The target is acyl-coenzyme A thioesterase 13 from Dinothrombium tinctorium.

Target sequence: MNAAPLDKLQVIRQICRMLVSTGKFDSCMNKVKIINVDSGRLRAEMVVGEEHTNFGGTLHGGMVASLVDYTSSLALVTDDLQQTGFSVDLNVTFVNSANVGDCLVLDAQTVKRGKSLAYLDVSIFHKETKKIIALGKQVKYTGNNGG

Starting minibinder sequence: MIYEFESRAAAEAFARKLRERYGDDFNVGVAYDEDAEDDDDVPVGFVYAERKSGAQISLNDQLRILLEVYRELEEEAQQ

Computed backbone of the complex, before any changes:
């Protein structure tokens, strides 16, 4: 089997660069680094910056939810490289806070991909301590390529 | 639009496939960072594409093209 000149990790990193450069909402993901990908699975890391925090100085719950959405959607792309769909359900359990300077690991995976729905999980944890920051689940509608 | 690659080989393969599929509609160019001296995770090859009509290329189209070209290159590698 010949090696492809362009691997899946580079494709996902290219997508990330395109998304964060738009000046739209995903520009807030510019510090997310894609570490590894496999079919339906993605590991990313992000160091918490001041821009990710709430007034009290800890990682904003909305940013956590956005990371769940972002990384799980990218994990789905790694499965068949065709479509991301749109969110039907996004559930986040907030377990522990995180502070500026903390390095987060985001492990996202496709649990199941049916004809119309994809089911995704994300675990977010502190890289050094292994403390769970959040557990996320997403259901995405994928039934019509554009949708 | 600009696609960035961590190797010359990847940029060349992408540009070749892009020209095969879209050469009637796009101007495609390739440039390299000639000052790159070693292998690192910094892009070294750049594929530039713009519609011959001058019309903008939407993000959705850019992503679709990226995925189509990648799939075709992957299929070639399997042959």
């Amino acid at each position: 089997m010949n090696a492809a000149p362009l691997d899946k990790l580079q494709v996902i990193r290219q997508i990330c660069r395109m998304l964060v450069s738009t000046g739209k909402f995903d520009s807030c993901m510019n510090k997310v680094k894609i570490i590894n990908v496999d079919s339906g699975r993605l590991r990313a890391e992000m160091v918490v910056g001041e821009e990710h925090t709430n007034f009290g100085g800890t990682l904003h719950g909305g940013m956590v939810a956005s990371l769940v959405d972002y990384t799980s959607s990218l994990a789905l792309v790694t499965d068949d490289l065709q479509q991301t769909g749109f969110s039907v359900d996004l559930n986040v359990t907030f377990v522990n806070s995180a502070n500026v300077g903390d390095c987060l690991v985001l492990d996202a995976q496709t649990v199941k991909r049916g004809k119309s729905l994809a089911y995704l999980d994300v675990s977010i944890f502190h890289k050094e301590t292994k403390k769970i920051i959040a557990l996320g689940k997403q259901v995405k509608y994928t039934g019509n390529n554009g949708g | 639009m600009i696609y960035e690659f961590e190797s010359r080989a990847a940029a060349e393969a992408f540009a070749r496939k892009l020209r095969e599929r879209y050469g009637d509609d796009f101007n495609v160019g390739v440039a390299y960072d000639e000052d790159a001296e070693d292998d690192d995770d910094v892009p070294v090859g750049f594929v530039y594409a713009e519609r011959k009509s001058g019309a903008q290329i939407s993000l959705n189209d850019q992503l679709r093209i990226l995925l189509e070209v990648y799939r075709e290159l992957e299929e070639e590698a399997q042959q």

All structures and outcomes here were computed, and none was confirmed by experiment.

The first candidate had glutamate in place of the binder's Leu67, a second-helix residue that lay against the target's Leu81 and Gln82. Predicted binding was about the same, so the starting design remained the current lead. Glutamate reached the same two residues, suggesting that leucine had offered little there that a polar side chain could not.

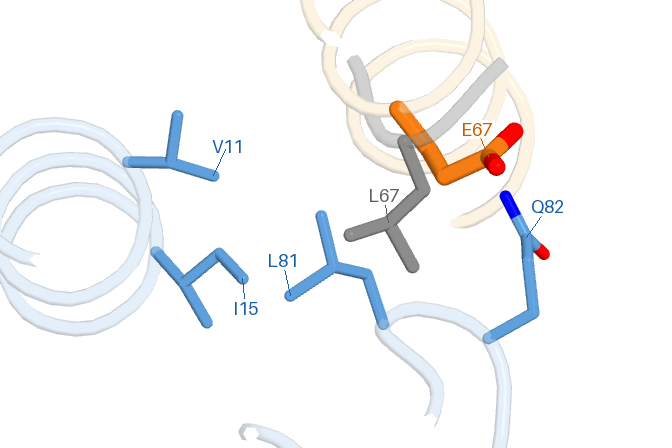
Glutamate (orange) in place of binder Leu67 (gray), with target Val11, Ile15, Leu81 and Gln82 (blue). Throughout, dashed lines are the polar contacts of just the one model drawn; only those that persist from model to model count as bonds in the text.

Next came isoleucine in place of Glu4 and leucine in place of Gln62. On the binder's first strand, Glu4 had made backbone hydrogen bonds to target Gln14 and Arg17 and a salt bridge to Arg17; Gln62, on the second helix, had grazed target Met18. Computed binding went down sharply, and the complex could not be modelled reliably. Losing the charge pair may have mattered, but the two substitutions could not be separated.

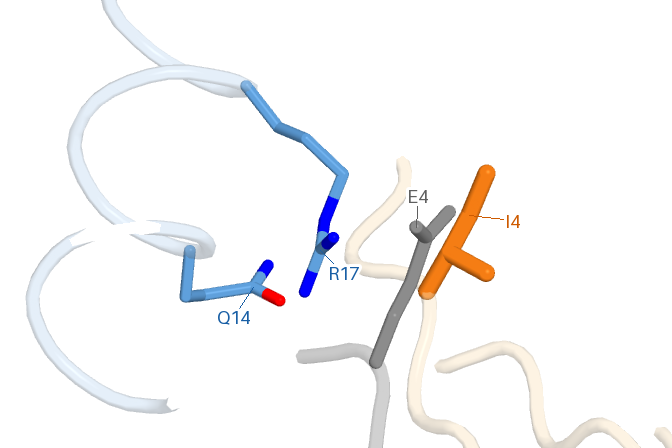
Isoleucine in place of binder Glu4, with target Gln14 and Arg17.

Another pair put threonine in place of Leu66 and lysine in place of Arg71, both on the second helix. Leu66 had rested on target Val11 and Gln14, and Arg71 had hydrogen-bonded to the backbone of target Leu81. This was a poorer predicted binder. Threonine only brushed target Met18, and lysine touched Leu81 without the hydrogen bond; either loss could have been responsible.

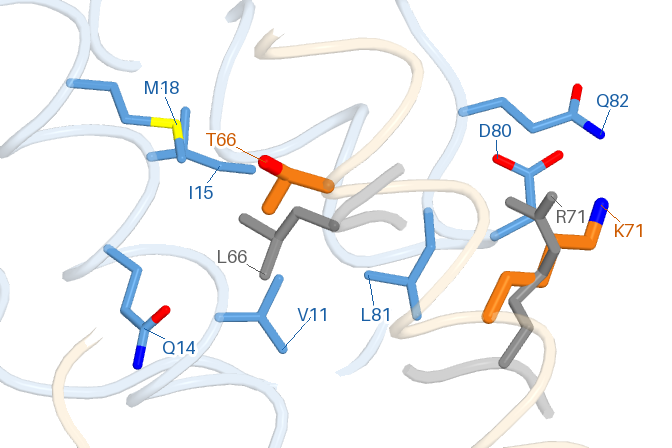
Threonine and lysine in place of binder Leu66 and Arg71, with target residues including Val11, Gln14, Met18 and Leu81.

Threonine was tried in place of Ile2, a first-strand residue in faint contact with target Gln14. Computed binding hardly moved. Threonine's contact was just as faint, so this position probably contributed little.

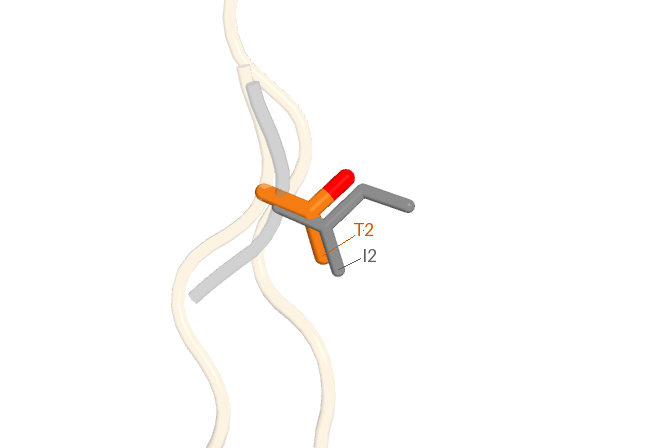
Threonine in place of binder Ile2, with no target residue near enough to draw.

One position along, phenylalanine went in place of Tyr3, which had leaned on target Gln14 and Met18. Predicted binding held steady. The ring kept Gln14 but lost Met18, so the hydroxyl appeared dispensable.

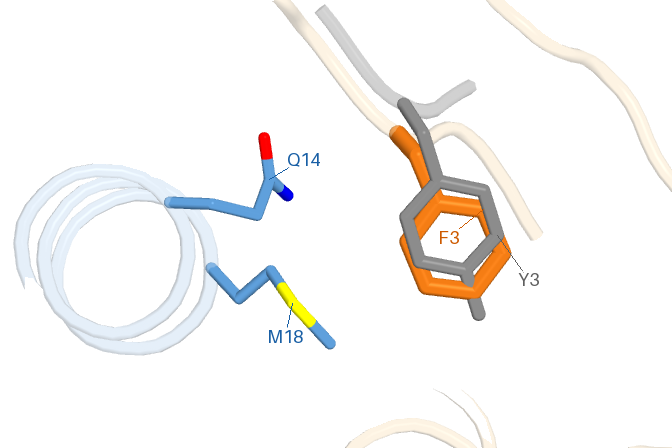
Phenylalanine in place of binder Tyr3, with target Gln14 and Met18.

The next candidate carried phenylalanine in place of Leu67, the neighbour of target Leu81 and Gln82. Predicted binding was stronger, and this became the current lead. The ring kept both contacts and added target Val11, Ile15 and Val77. It probably filled a hydrophobic hollow that leucine had been too small to occupy, outweighing a lost hydrogen bond from binder Tyr70 to the backbone of target Lys8.

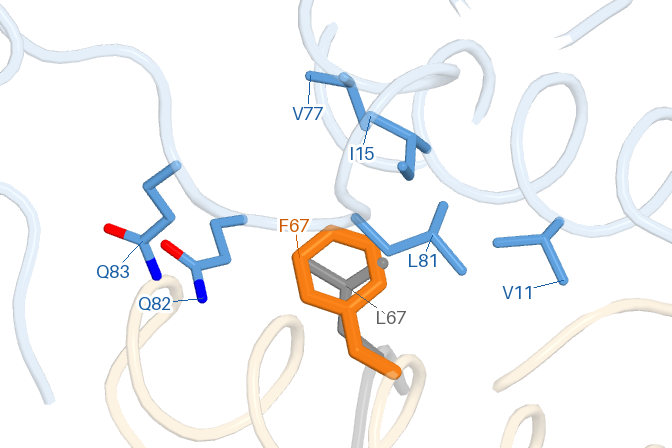
Phenylalanine in place of binder Leu67, with target Val11, Ile15, Val77 and Leu81 through Gln83.

In a binder loop, lysine was put in place of Pro43, which sat against target Arg17. Computed binding went down. Lysine still touched Arg17, but salt bridges from binder Glu6 to Arg17 and from binder Asp40 to target Arg13 disappeared. A positive charge beside these arginines, or a loop loosened by losing proline, may have been the cause.

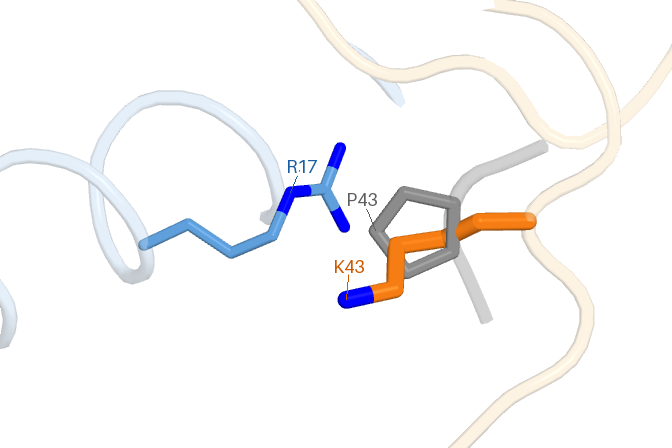
Lysine in place of binder Pro43, with target Arg17.

Histidine in place of Tyr3 was then combined with isoleucine in place of Gln62. In the current lead, these residues touched target Gln14 and Met18, respectively. The result was a far poorer predicted binder, with no trustworthy placement on the target. Histidine is smaller and more polar than tyrosine, and isoleucine suits helices less well than glutamine, but neither change was tested alone.

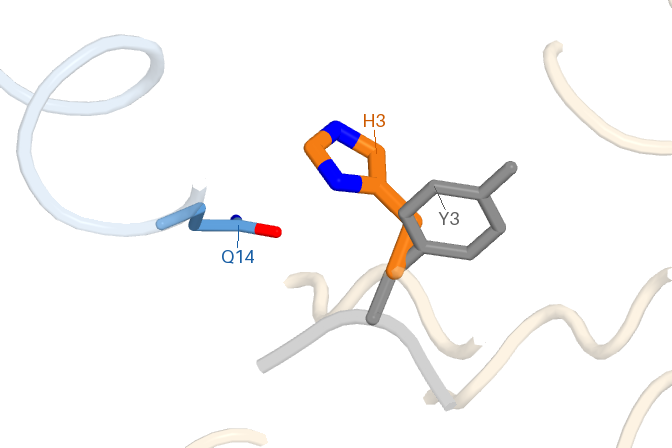
Histidine in place of binder Tyr3, with target Gln14.

Valine went in place of Phe5, a first-strand residue whose ring met target Leu6. Predicted binding was much weaker. Valine made no consistent contact with the target, and binder Asp40 and Asp41 lost salt bridges to target Arg13 and Arg17. Although hydrophobic, valine was probably too short to span the gap.

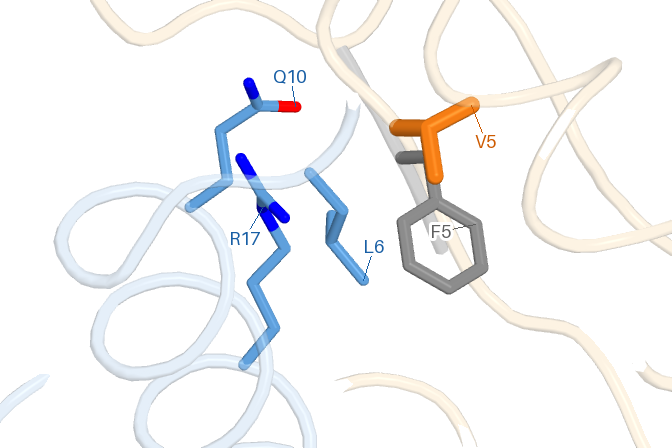
Valine in place of binder Phe5, with target Leu6, Gln10 and Arg17.

Valine was also tried in place of Leu73, on the second helix, which likewise touched target Leu6 in the current lead. Here computed binding went down. Valine met target Pro5 instead, and binder Arg71 lost its hydrogen bond to target Leu81. Leucine's extra reach toward Leu6 may have helped seat the helix.

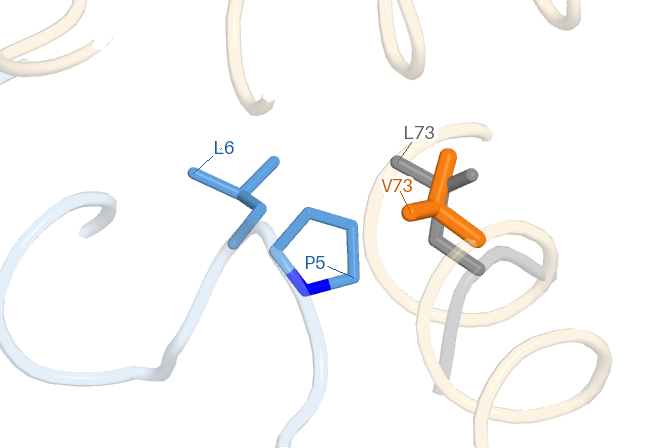
Valine in place of binder Leu73, with target Pro5 and Leu6.

The following substitution was glycine in place of Asp41, a loop residue that touched target Arg13 and Lys33 and formed salt bridges with Arg13 and Arg17. Predicted binding was essentially unchanged. Glycine only skimmed the two arginines, so those bridges apparently added little, perhaps because other acidic binder residues lay nearby.

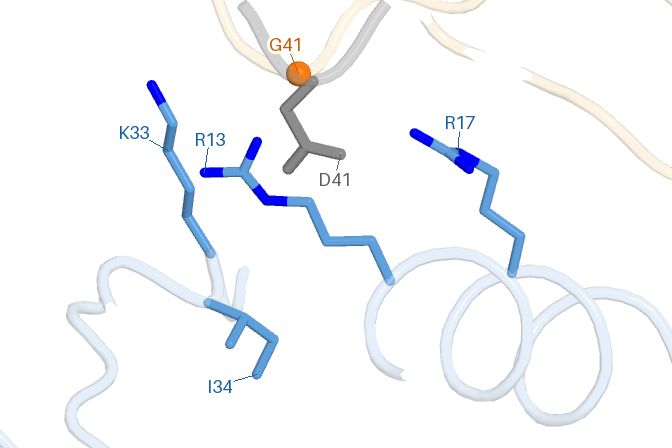
Glycine in place of binder Asp41, with target Arg13, Arg17, Lys33 and Ile34.

Glutamine was put in place of Phe67, whose ring contacted target Val11, Ile15, Val77, Leu81 and Gln82. This candidate was a poorer predicted binder than the current lead. Glutamine touched only Leu81, hydrogen-bonding to its backbone while binder Arg71 lost its own bond there. Like leucine and glutamate, it missed the deeper hydrophobic residues that seemed to give phenylalanine its advantage.

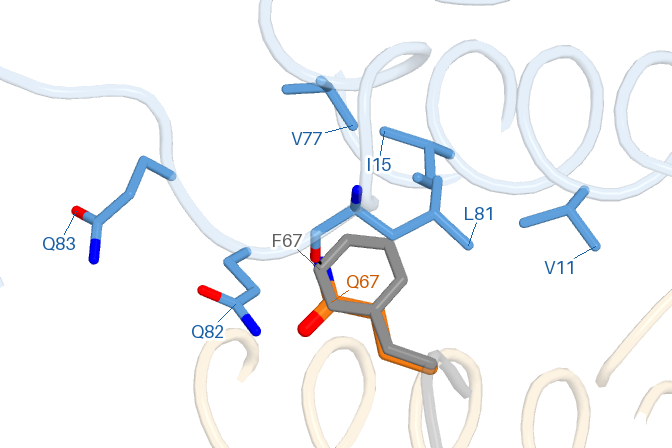
Glutamine in place of binder Phe67, with target Val11, Ile15, Val77 and Leu81 through Gln83.

Tryptophan was tried in place of Asp41, the loop residue paired with target Arg13 and Arg17. Computed binding stayed level. Tryptophan lay against target Arg13, Lys33 and Ile34 without the salt bridges. With both the smallest and largest residues tolerated, this position seemed to demand neither charge nor a particular size.

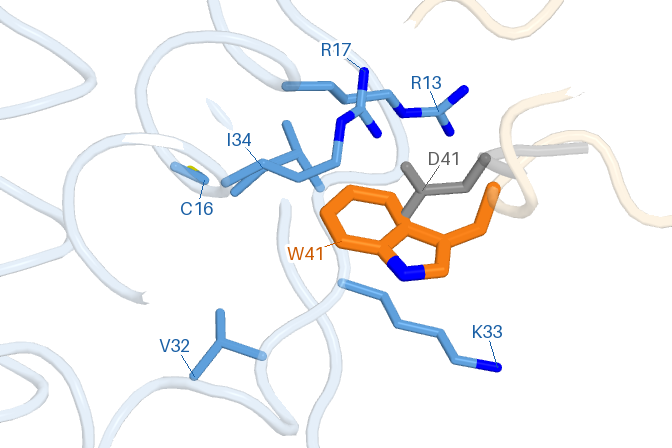
Tryptophan in place of binder Asp41, with target residues including Arg13, Arg17, Lys33 and Ile34.

Back on the first strand, lysine went in place of Phe5, the partner of target Leu6. Predicted binding was far weaker, and no dependable bound arrangement emerged. A flexible, charged chain was presumably a poor substitute for a ring beside Leu6, especially with target Arg17 nearby.

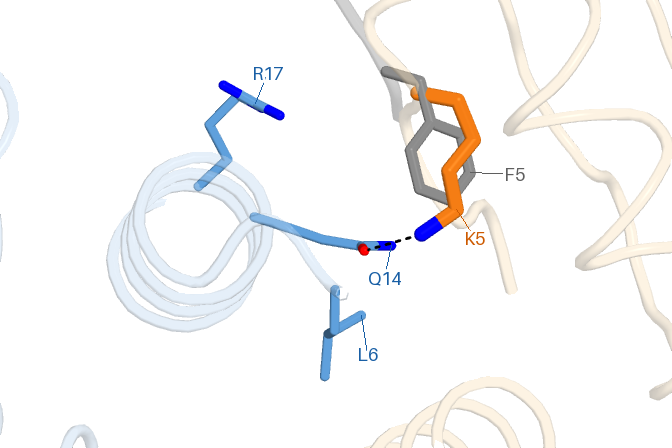
Lysine in place of binder Phe5, with target Leu6, Gln14 and Arg17.

The same site then received tryptophan in place of Phe5, which had touched only target Leu6. Computed binding went up, making this the current lead, with Phe67 retained. Tryptophan kept Leu6 and extended to target Gln10 and Gln14. Taken with valine and lysine, this suggested a need for a broad aromatic surface.

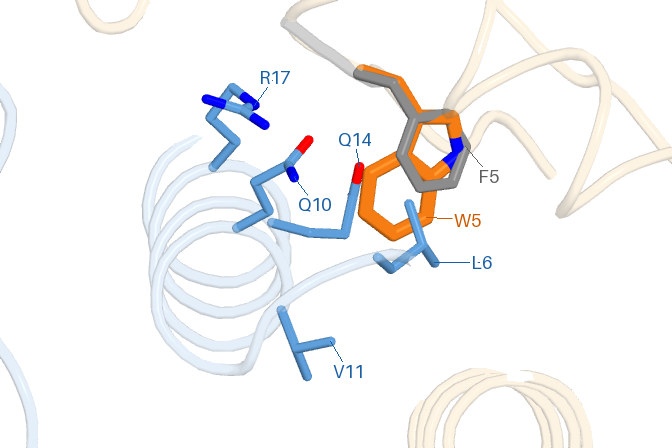
Tryptophan in place of binder Phe5, with target Leu6, Gln10, Val11, Gln14 and Arg17.

One candidate paired glutamine in place of Ala10, on the first helix, with phenylalanine in place of Leu59, on the second. Ala10 had touched target Leu6, and Leu59 target Met18. It was a better predicted binder and took over as the current lead, carrying both substitutions forward. The new glutamine reached the target's Leu6 and Gln10, while phenylalanine spread across target Met18, Leu19 and Thr22. Both covered more surface, so either or both may have helped.

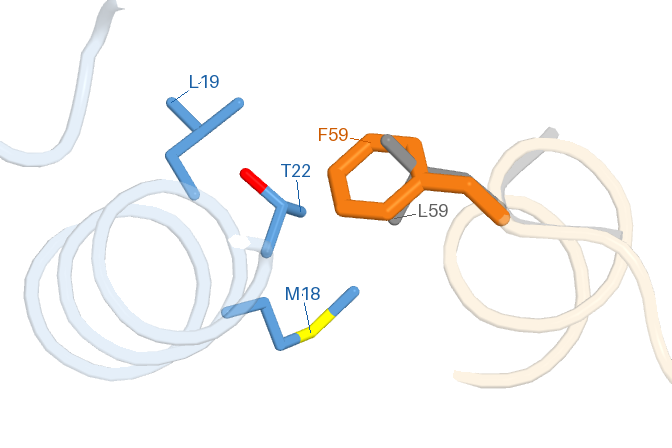
Phenylalanine in place of binder Leu59, with target Met18, Leu19 and Thr22.

Serine in place of Phe59 came together with leucine in place of Gln62. Phe59 had covered target Met18, Leu19 and Thr22, and Gln62 had adjoined Met18. Computed binding went down steeply. Serine had no lasting contact with the target, whereas leucine still met Met18. Uncovering this largely nonpolar patch was a plausible cause, though leucine at 62 had also featured in an earlier large drop.

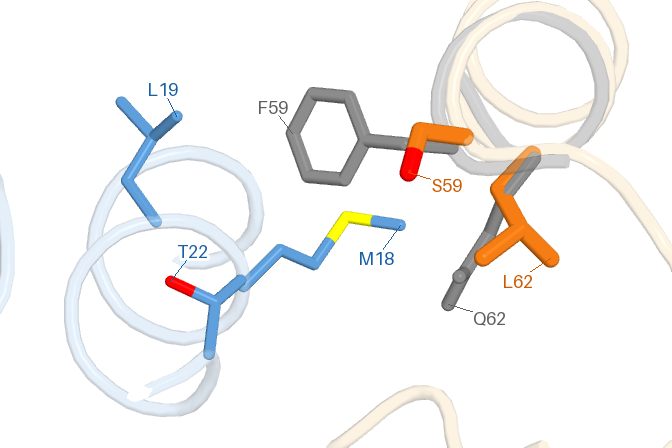
Serine and leucine in place of binder Phe59 and Gln62, with target Met18, Leu19 and Thr22.

Aspartate was put in place of Glu4, which in the current lead rested on target Arg17 and made backbone hydrogen bonds to it and to Gln14. Despite the conserved charge, predicted binding was much weaker. Aspartate kept those interactions and added a hydrogen bond to Gln14 and a salt bridge to Arg17, while binder Asp40 lost its bridge to target Lys33. The contacts did not explain so large a drop.

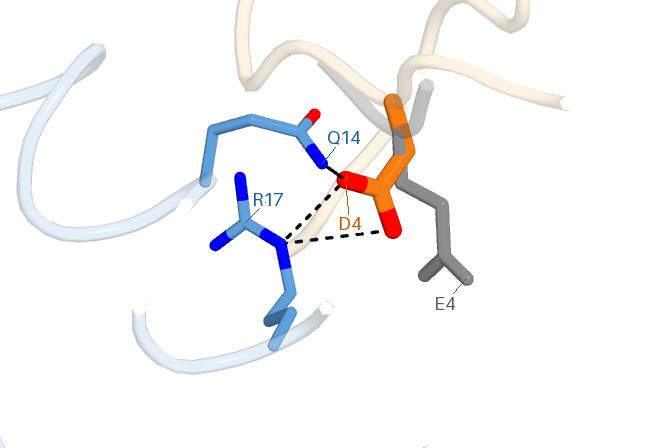
Aspartate in place of binder Glu4, with target Gln14 and Arg17.

The best design overall combined Trp5, Gln10, Phe59 and Phe67. It was a far better predicted binder than the starting design, and its interface was modelled with confidence.

Final sequence: MIYEWESRAQAEAFARKLRERYGDDFNVGVAYDEDAEDDDDVPVGFVYAERKSGAQISFNDQLRILFEVYRELEEEAQQ

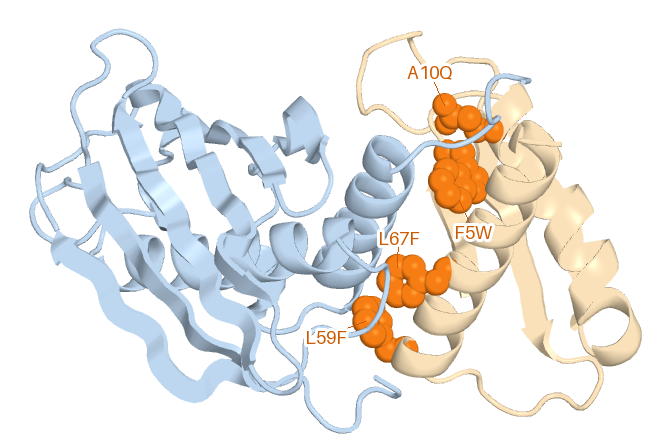
The final complex, with the target pale blue, the binder pale orange and side chains that differ from the start as orange spheres.

For this target, the predictions favor large aromatic side chains on its hydrophobic patches: tryptophan at binder position 5 against target Leu6, Gln10 and Gln14, and phenylalanine at 67 among target Val11, Ile15, Val77 and Leu81. Phenylalanine at 59, over target Met18, Leu19 and Thr22, and glutamine at 10 are supported only as a pair.

The predictions also favor keeping the binder's Glu4 and Pro43 beside target Arg17, its Leu73 beside target Leu6, and a tyrosine or phenylalanine at 3. Binder Leu66, Arg71 and Gln62 are worth retaining on weaker evidence, since they were only changed in pairs. Positions 2 and 41 appear tolerant. The choices to avoid are small or charged residues at 5, glutamine at 67, lysine at 43, valine at 73, aspartate at 4 and probably serine at 59.